# Designing against the exposed strand of an SCP-like extracellular protein

## The target and its site

The target is an SCP-like extracellular protein from the bacterium Catenulispora, and the sequence used here may be only one domain of it.

Target sequence: MVAGLAITAPLMTLRAHDEDTVALGPDTPNSSVPTSAGPPSAATPPNAAAKAPALVPSPDPAATTGSRSLPPVSRDATRTPTSALPTRTASTAGSGAPTVQISSDEATSYEAEVVALTNDQRAAHGCPALRDDSRLRAAAVGHSVDMQARDYFDHNTPDGVTPWTRIGAQGYSDPSAENIAKGQPTPQAVVEAWMNSAGHRANILNCSSKAIGVGVQFGPGGPWWTQDFGYS

Every structure and every outcome described below is computed, not measured, and any of them could be mistaken.

The site centers on a target strand running from about Met12 to Arg15. Its Leu11, Met12 and Leu14 offer greasy surface, Arg15 carries positive charge, and the loop that follows holds the acids Asp18, Glu19 and Asp20. To one side lie target His155 and Asn156, then helical surfaces with Pro163, Trp164, Gly199, His200, Ala202 and Asn203.

The binder is an 84-residue minibinder. In the starting model its strands 2 and 4 both form backbone hydrogen bonds with the target strand. Helix 1 covers Met12, while helix 2 and the loop before it reach the helical side. This design is the first reference.

Starting binder: MSKKKKKEKIMTKKELQDFLRKQDPNALVPLDPEKKSSANYMAWQRLLEVFKKQPNGAVTVKQLLKALKNVPDGFEFVVEQEVQ

This is the structural model for those sequences.
Amino acid sequence: MVAGLAITAPLMTLRAHDEDTVALGPDTPNSSVPTSAGPPSAATPPNAAAKAPALVPSPDPAATTGSRSLPPVSRDATRTPTSALPTRTASTAGSGAPTVQISSDEATSYEAEVVALTNDQRAAHGCPALRDDSRLRAAAVGHSVDMQARDYFDHNTPDGVTPWTRIGAQGYSDPSAENIAKGQPTPQAVVEAWMNSAGHRANILNCSSKAIGVGVQFGPGGPWWTQDFGYS
Amino acid sequence: MSKKKKKEKIMTKKELQDFLRKQDPNALVPLDPEKKSSANYMAWQRLLEVFKKQPNGAVTVKQLLKALKNVPDGFEFVVEQEVQ
Repeated sequence: MVAGLAITAPLMTLRAHDEDTVALGPDTPNSSVPTSAGPPSAATPPNAAAKAPALVPSPDPAATTGSRSLPPVSRDATRTPTSALPTRTASTAGSGAPTVQISSDEATSYEAEVVALTNDQRAAHGCPALRDDSRLRAAAVGHSVDMQARDYFDHNTPDGVTPWTRIGAQGYSDPSAENIAKGQPTPQAVVEAWMNSAGHRANILNCSSKAIGVGVQFGPGGPWWTQDFGYS
Repeated sequence: MSKKKKKEKIMTKKELQDFLRKQDPNALVPLDPEKKSSANYMAWQRLLEVFKKQPNGAVTVKQLLKALKNVPDGFEFVVEQEVQ
């Protein structure tokens, strides 16, 4: 009963089930980090043979200017690193450790491996494989680069650019979803984290999606991951 | 009721639809827009477009049921109700 000041009690309040952002911090909600070979990705990316051909057509050597969300050009591979290689302990790469300069080849290998692992999950759940689409990948790379460069973690840029706008700017008109993550040091860790989150998993397991693009950006506080999906 | 205890329940899209179909179609459901980085972001933004026309960020049950048709089945929602 509400009288006089006349605010009718709502039936319920609805909000998105925020399974917490998939970001490593002191208390990440995803506690199952894979501990497999967890190597720092330096020597031989495990997907060099199988996944590189899927992504090679993209112009992916990364020389970038910070906030590039539009052209699918490159990732900033020439950052000012403090170390050539991360330690082999699975520390959160972006939390206090200096940024390691990672070549664009390694970022491309990580992105291809996320695509492959995503498709492994889809196959295990009865969905068709996604095609790696260079336009979605350019949007995803641009967003990951921008999140690092401007130090934010959100689907929208600080300027209000949405996933629809940045994906559409690459010529892709039918996006279905976007997953983002921060801090997971390997493709295996990030895919596991997304799969342990019901909303992120629903994006991966949407059998109506036909295309995917992945971008990773390294740096202090990262890596930043973006996974874009589309219907066509 | 003494304390305004709030009970939260996580519902799938289907559970939410089934619950809402039993409610007064004109009852109001406010949306809490605070979370900006969730996995549901694009689906949530499509829902929020429905709410641009409503004061106080609330929609009727009828409006919400219509908007939910476009949400993928695996998504979950937090439903917060005050305990009697």

## The Arg15 end and the loop by His155

The first variant joins I10D in strand 1 with W44K in helix 2. Against the reference, the pair is predicted to leave a poorer binder. In the reference, binder Ile10 packs against target His17, and binder Trp44 lies over target Arg15 and Ala16. The variant has no reliable modelled pose, so its new contacts are unknown. Lys44 would place positive charge near Arg15 and give up an aromatic surface, a plausible cost. The reference stays.

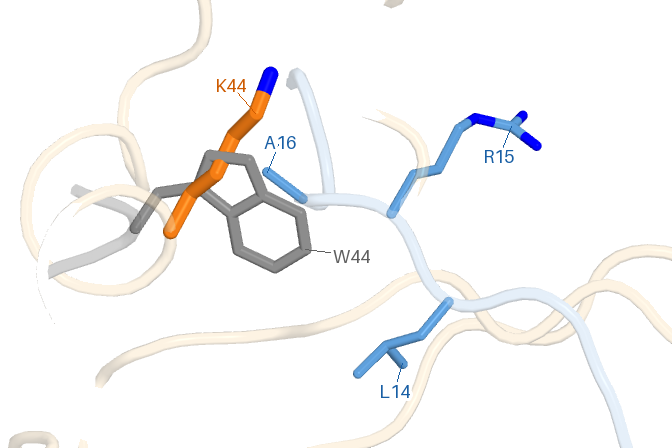
Close-up of W44K near target Leu14, Arg15 and Ala16, with the old side chain gray, the new one orange and the target's residues blue. Only one of the repeated predictions is pictured each time, with dashes for its possible hydrogen bonds; the discussion ignores those that don't recur across predictions.

Next come S38Y, in the loop before helix 2, and E80I, in strand 4. For this variant, the predicted binding affinity declines. Binder Ser38 uses its backbone to hydrogen-bond target His155, and the backbone of binder Glu80 pairs with that of target Thr13. Neither bond can be confirmed in the variant, whose pose is uncertain. Tyrosine is much bulkier than serine, so crowding in the loop is possible, but the two changes can't be separated. The reference is kept.

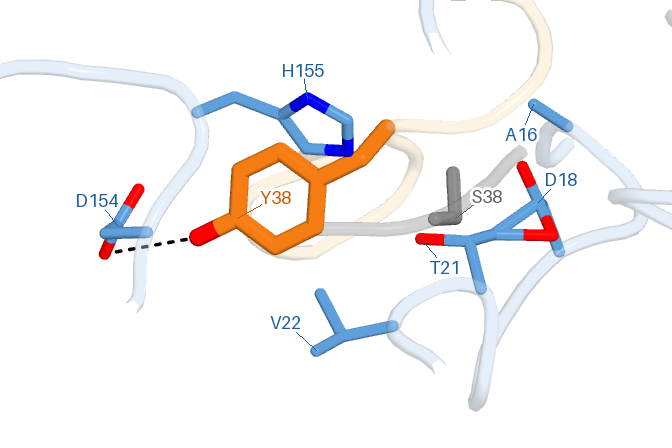
Close-up of S38Y with target Ala16, Asp18, Thr21, Val22, Asp154 and His155.

## The helical side: Gly199, Ala202 and Trp164

F75V acts alone, in the loop leading into strand 4. The variant is predicted to bind the target less avidly than the reference. Binder Phe75 packs across target Gly199, Ala202 and Asn203. Valine is also nonpolar but smaller, so it probably covers less of this patch, though the variant's pose is too uncertain to show it. Phe75 remains.

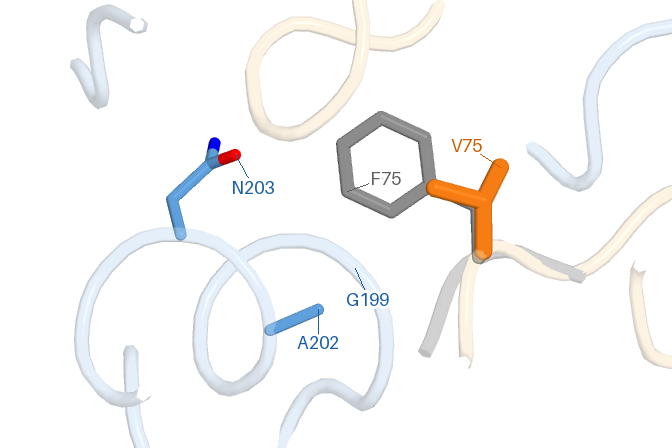
Close-up of F75V with target Gly199, Ala202 and Asn203.

M42G and Q45L in helix 2 are combined with E76S in strand 4. Relative to the reference, the trio is predicted to disfavor complex formation. Binder Met42 touches target Pro163, Trp164, Pro175 and Ala177, Gln45 adds contact with Trp164, and Glu76 hydrogen-bonds target His17 while sitting near the like-charged Glu19. Glycine has no side chain to replace methionine's broad contact, which may be part of the loss. No dependable pose exists to apportion it, and the reference is unchanged.

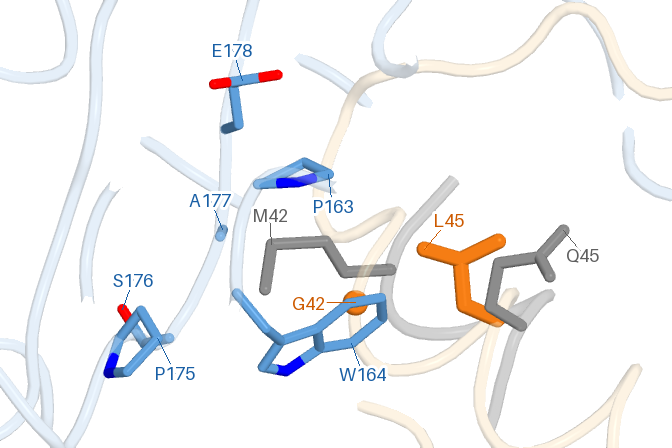
Close-up of M42G and Q45L with target Pro163, Trp164, Pro175, Ser176, Ala177 and Glu178.

## Met12 and the paired strand

L16G and L20Q both alter helix 1. Against the reference, they are predicted to leave a poorer binder. Both leucines pack on target Met12. Glycine removes one greasy side chain and glutamine makes the other polar, so weaker cover of Met12 is a reasonable inference, even without a trustworthy new pose. Both leucines stay.

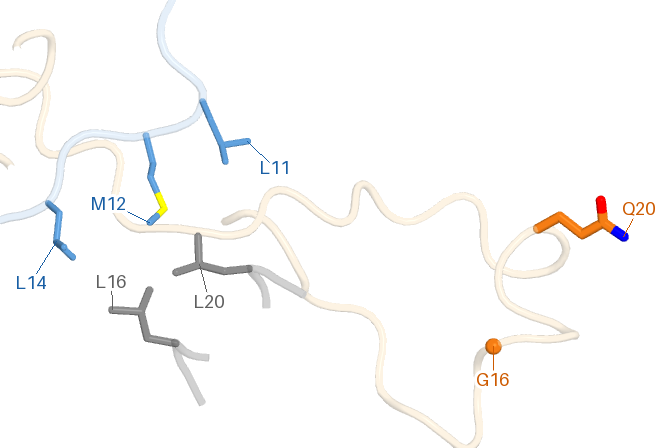
Close-up of L20Q and L16G with target Leu11, Met12 and Leu14.

P30K in strand 2 arrives with S37I in the following loop and E76S in strand 4. For this variant, the predicted affinity declines. Binder Pro30 packs on target Pro10 and Thr13 and shares a backbone hydrogen bond with Leu14. Ser37 only grazes His155, and Glu76 bonds His17. Losing the acid at 76 may hurt, but the pose is unresolved and three changes are entangled. None is carried forward.

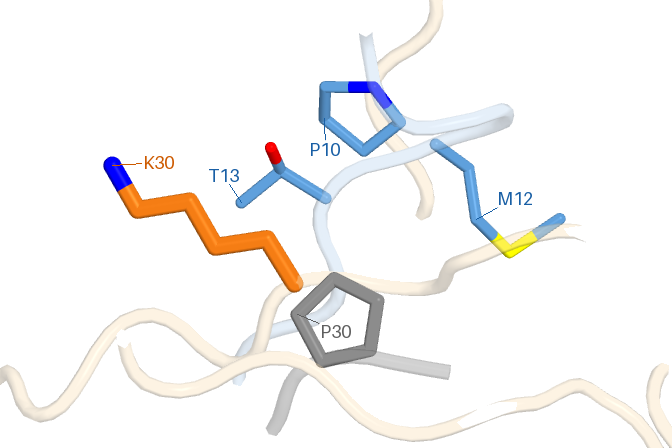
Close-up of P30K with target Pro10, Met12 and Thr13.

D32M, also in strand 2, is paired with S37N. The variant is predicted to bind the target less avidly than the reference. Binder Asp32 pairs through its backbone with target Leu14 and packs on Arg15; Ser37 has little contact to lose. Methionine gives up a negative charge beside a positive residue, a likely disadvantage, although no clear pose shows what replaces it. Asp32 and Ser37 remain.

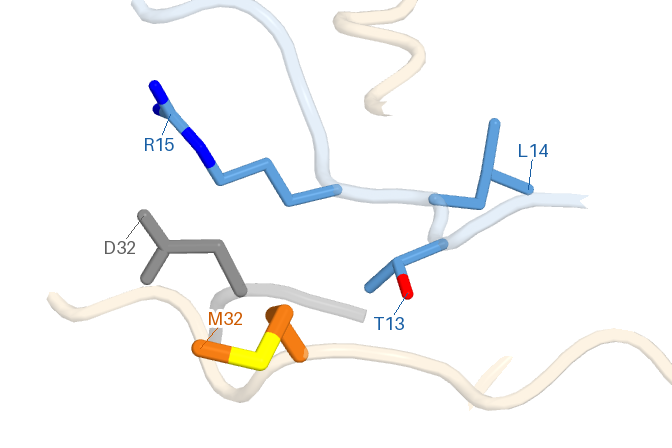
Close-up of D32M with target Thr13, Leu14 and Arg15.

L16K in helix 1 is tested with A39L in the loop before helix 2. Relative to the reference, the pair is predicted to disfavor complex formation. Leu16 covers target Met12, while Ala39 nestles on Gly199 and His200 and hydrogen-bonds Asn203 through its backbone. A charged lysine suits greasy Met12 poorly, and leucine may be too large for alanine's place. The model can't settle either point, and the reference holds.

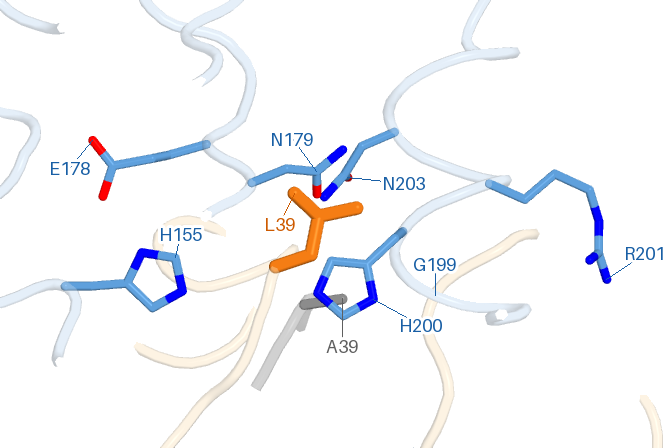
Close-up of A39L with target His155, Glu178, Asn179, Gly199, His200, Arg201 and Asn203.

## The loop before helix 2

K36Q is a single change in this loop. Against the reference, it is predicted to leave a better binder. Lys36 has no steady contact with the target, and Gln36 merely brushes target Ala16 and Asp18. Elsewhere, binder Glu80 gains a salt bridge with target Arg15. These contacts don't clearly explain the gain. Gln36 enters the reference.

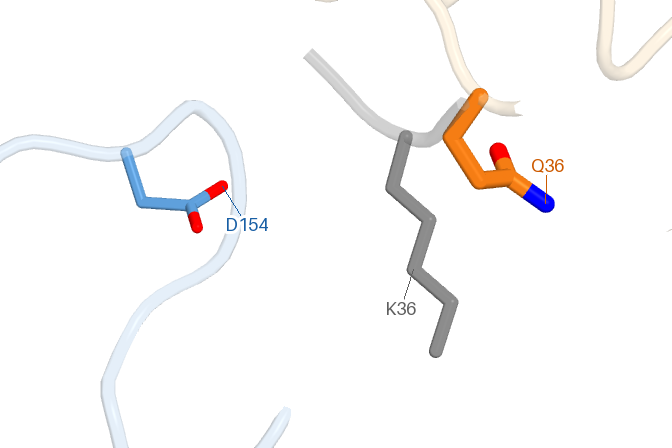
Close-up of K36Q with target Asp154.

S38E in the same loop is joined by F77V in strand 4. For this variant, the predicted affinity improves by a large margin. Glu38 keeps the backbone hydrogen bond to target His155, adds side-chain hydrogen bonds to His155 and His200, and packs on Thr21. An acidic side chain can plausibly serve two histidines where serine is too short. Val77 still packs on target Leu14, as Phe77 did, while binder Val29 and Phe51 gain contact there and Leu16 and Leu31 lose it. This variant alone can't divide the credit. Both changes join the reference.

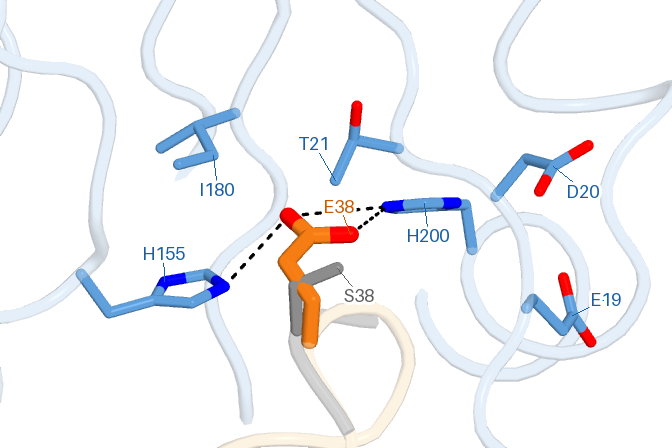
Close-up of S38E with target Glu19, Asp20, Thr21, His155, Ile180 and His200.

## Strand 4 and its approach

V78I and Q81Y fall in strand 4. The variant is predicted to bind the target less avidly than the reference. Ile78 preserves Val78's backbone pairing with target Arg15 and its packing on Arg15 and His17, and adds Ala16. Tyr81, however, loses Gln81's packing on Met12 and only skims Leu11. That lost contact may matter, but the changes are tested together. Val78 and Gln81 stay.

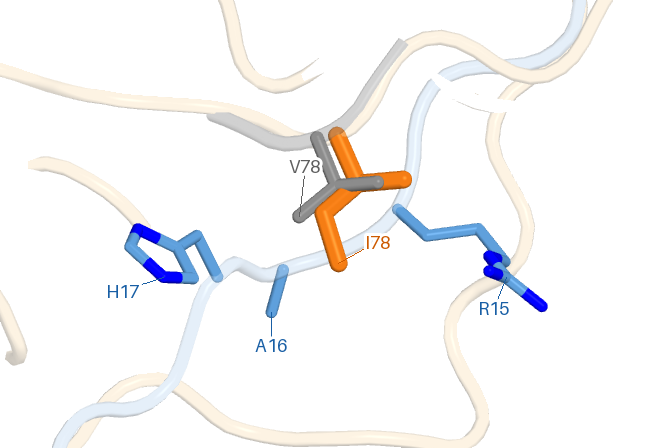
Close-up of V78I with target Arg15, Ala16 and His17.

K35E and E38D in the loop are combined with E76S in strand 4. Relative to the reference, the trio is predicted to disfavor complex formation strongly. Glu35 swaps a like charge near target Arg15 for a salt bridge. Yet Asp38 loses the hydrogen bond to His200, and Ser76 keeps the bond to His17 but not the packing. Aspartate is shorter than glutamate, which may explain the lost reach; the share of each change is unknown. The reference is retained.

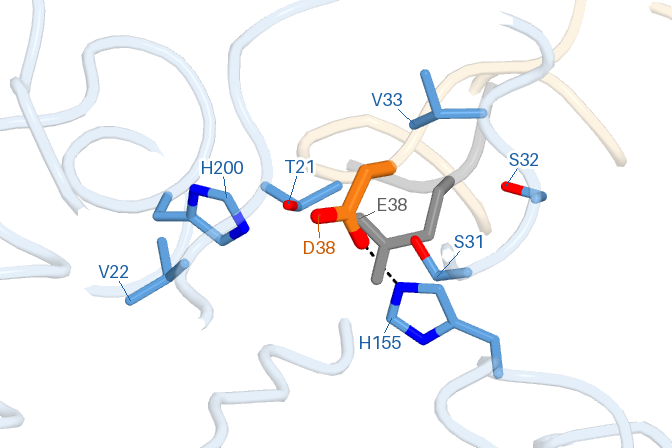
Close-up of E38D with target Thr21, Val22, Ser31, Ser32, Val33, His155 and His200.

G74D stands alone in the loop before strand 4. Against the reference, it is predicted to leave a much poorer binder. Gly74 lightly touches target Ala198 and Ala202, and Asp74 only Ala202. So small a shift in contacts doesn't explain so large a drop. Gly74 is kept.

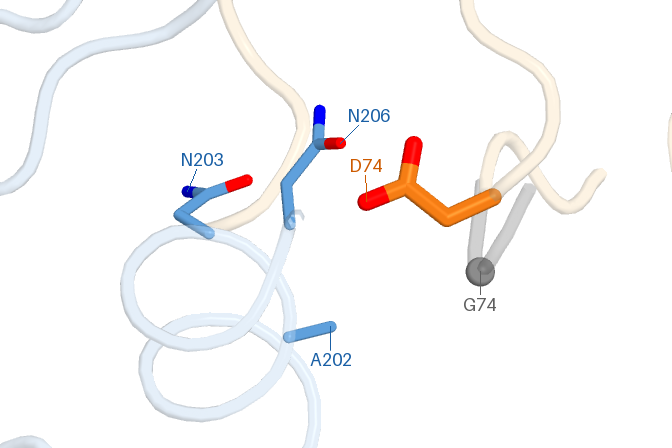
Close-up of G74D with target Ala202, Asn203 and Asn206.

V77F restores phenylalanine in strand 4 while Glu38 stays in place. For this variant, the predicted affinity declines. Phe77 still packs on target Leu14, but binder Val29 loses Leu11 and Phe51 loses Leu14. The larger ring may displace these neighbors. The result isolates a preference for Val77 in this background, and valine remains.

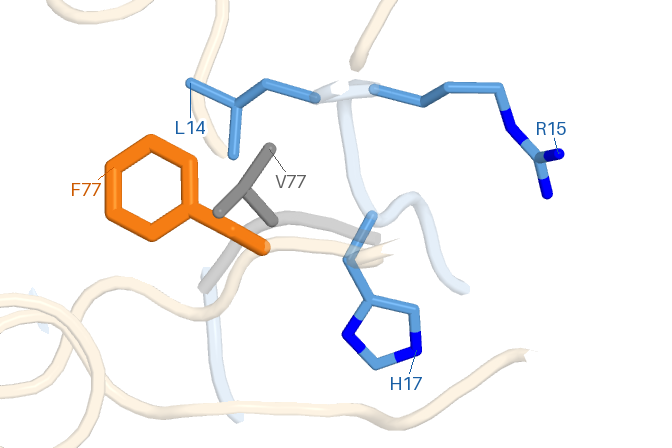
Close-up of V77F with target Leu14, Arg15 and His17.

## Helix 1, strand 2 and the Gly199 contact

F19Y in helix 1, P30R in strand 2 and N40Q in the loop before helix 2 are changed together. The variant is predicted to bind the target more avidly than the reference. Tyr19 keeps Phe19's packing on target Met12 but loses Leu11. Arg30 gives up Thr13, keeps Pro10 and Leu14, and gains a backbone hydrogen bond with Met12. Gln40 still packs on Gly199, and its side chain now hydrogen-bonds the Gly199 backbone and Asn203. Glutamine's longer polar side chain may help here, but the gain belongs to the trio. All three enter the reference.

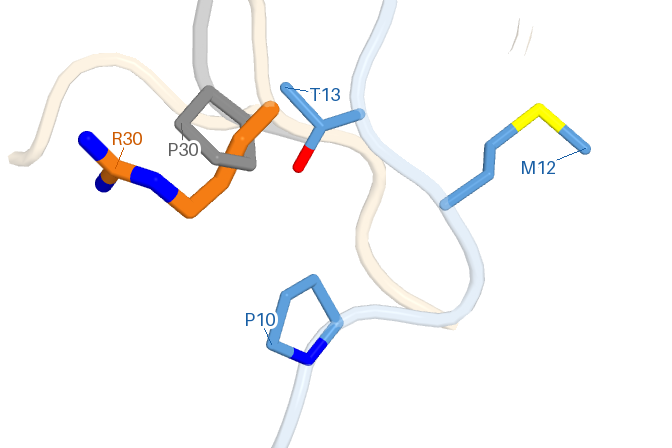
Close-up of P30R with target Pro10, Met12 and Thr13.

L20Y in helix 1 is coupled with A27M in the loop before strand 2. Relative to the reference, the pair is predicted to disfavor complex formation strongly. Tyr20 hardly meets target Met12, where Leu20 packed, and Met27 trades Leu11 for a faint touch on Ala9. Binder Leu16 also loses Met12, and Leu28 loses its backbone bond with Leu11. The added bulk may disturb this edge, though which change does so is unclear. The reference stands.

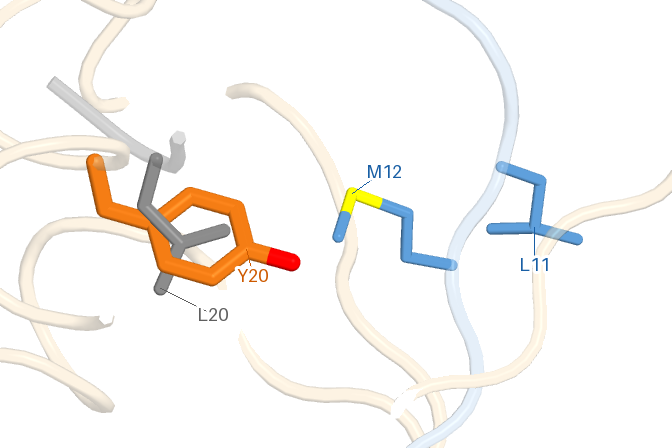
Close-up of L20Y with target Leu11 and Met12.

## The best design and what the site wants

The best design overall carries K36Q, S38E, F77V, F19Y, P30R and N40Q, and is predicted to bind far better than the start.

Final binder: MSKKKKKEKIMTKKELQDYLRKQDPNALVRLDPEKQSEAQYMAWQRLLEVFKKQPNGAVTVKQLLKALKNVPDGFEVVVEQEVQ

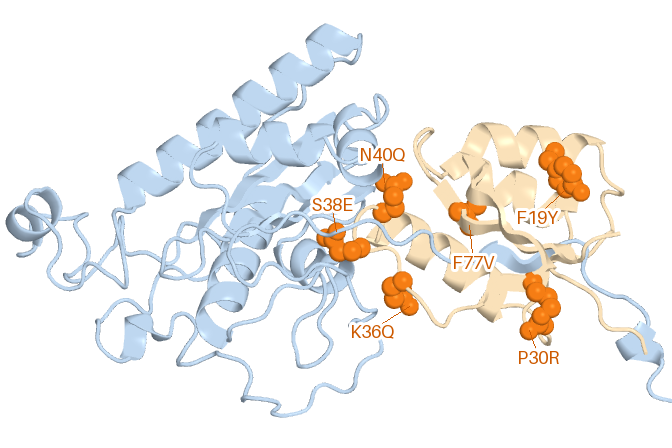
The whole final complex, with the target pale blue, the binder pale orange and the side chains that differ from the start shown as orange spheres.

The predictions favor a binder that pairs strands 2 and 4 with the target strand and covers Met12 and Leu14 with fitted, mostly nonpolar side chains. Leucines at 16 and 20 serve Met12; glycine, lysine, glutamine and tyrosine replacements there all appear in poorer variants, but never alone. Tyrosine is accepted at 19. At 77, valine is preferred to phenylalanine, so more bulk isn't always better.

Around the histidines, Glu38 is the most promising polar contact, with Gln40 beside it reaching Gly199 and Asn203. On the helical side, Phe75 is favored over valine, and Met42 is worth keeping for its broad contact. Gly74 should stay small, for reasons the contacts don't reveal.

Near Arg15, acids such as Glu8, Asp32 and Glu80 suit the charge, yet an added salt bridge from Glu35 doesn't rescue its variant. Glu76 also deserves caution: serine there appears only in poorer variants, always with other changes. Arg30 sits in the best design, while Lys30 was tried only in poorer company, so the value of positive charge at that position remains open.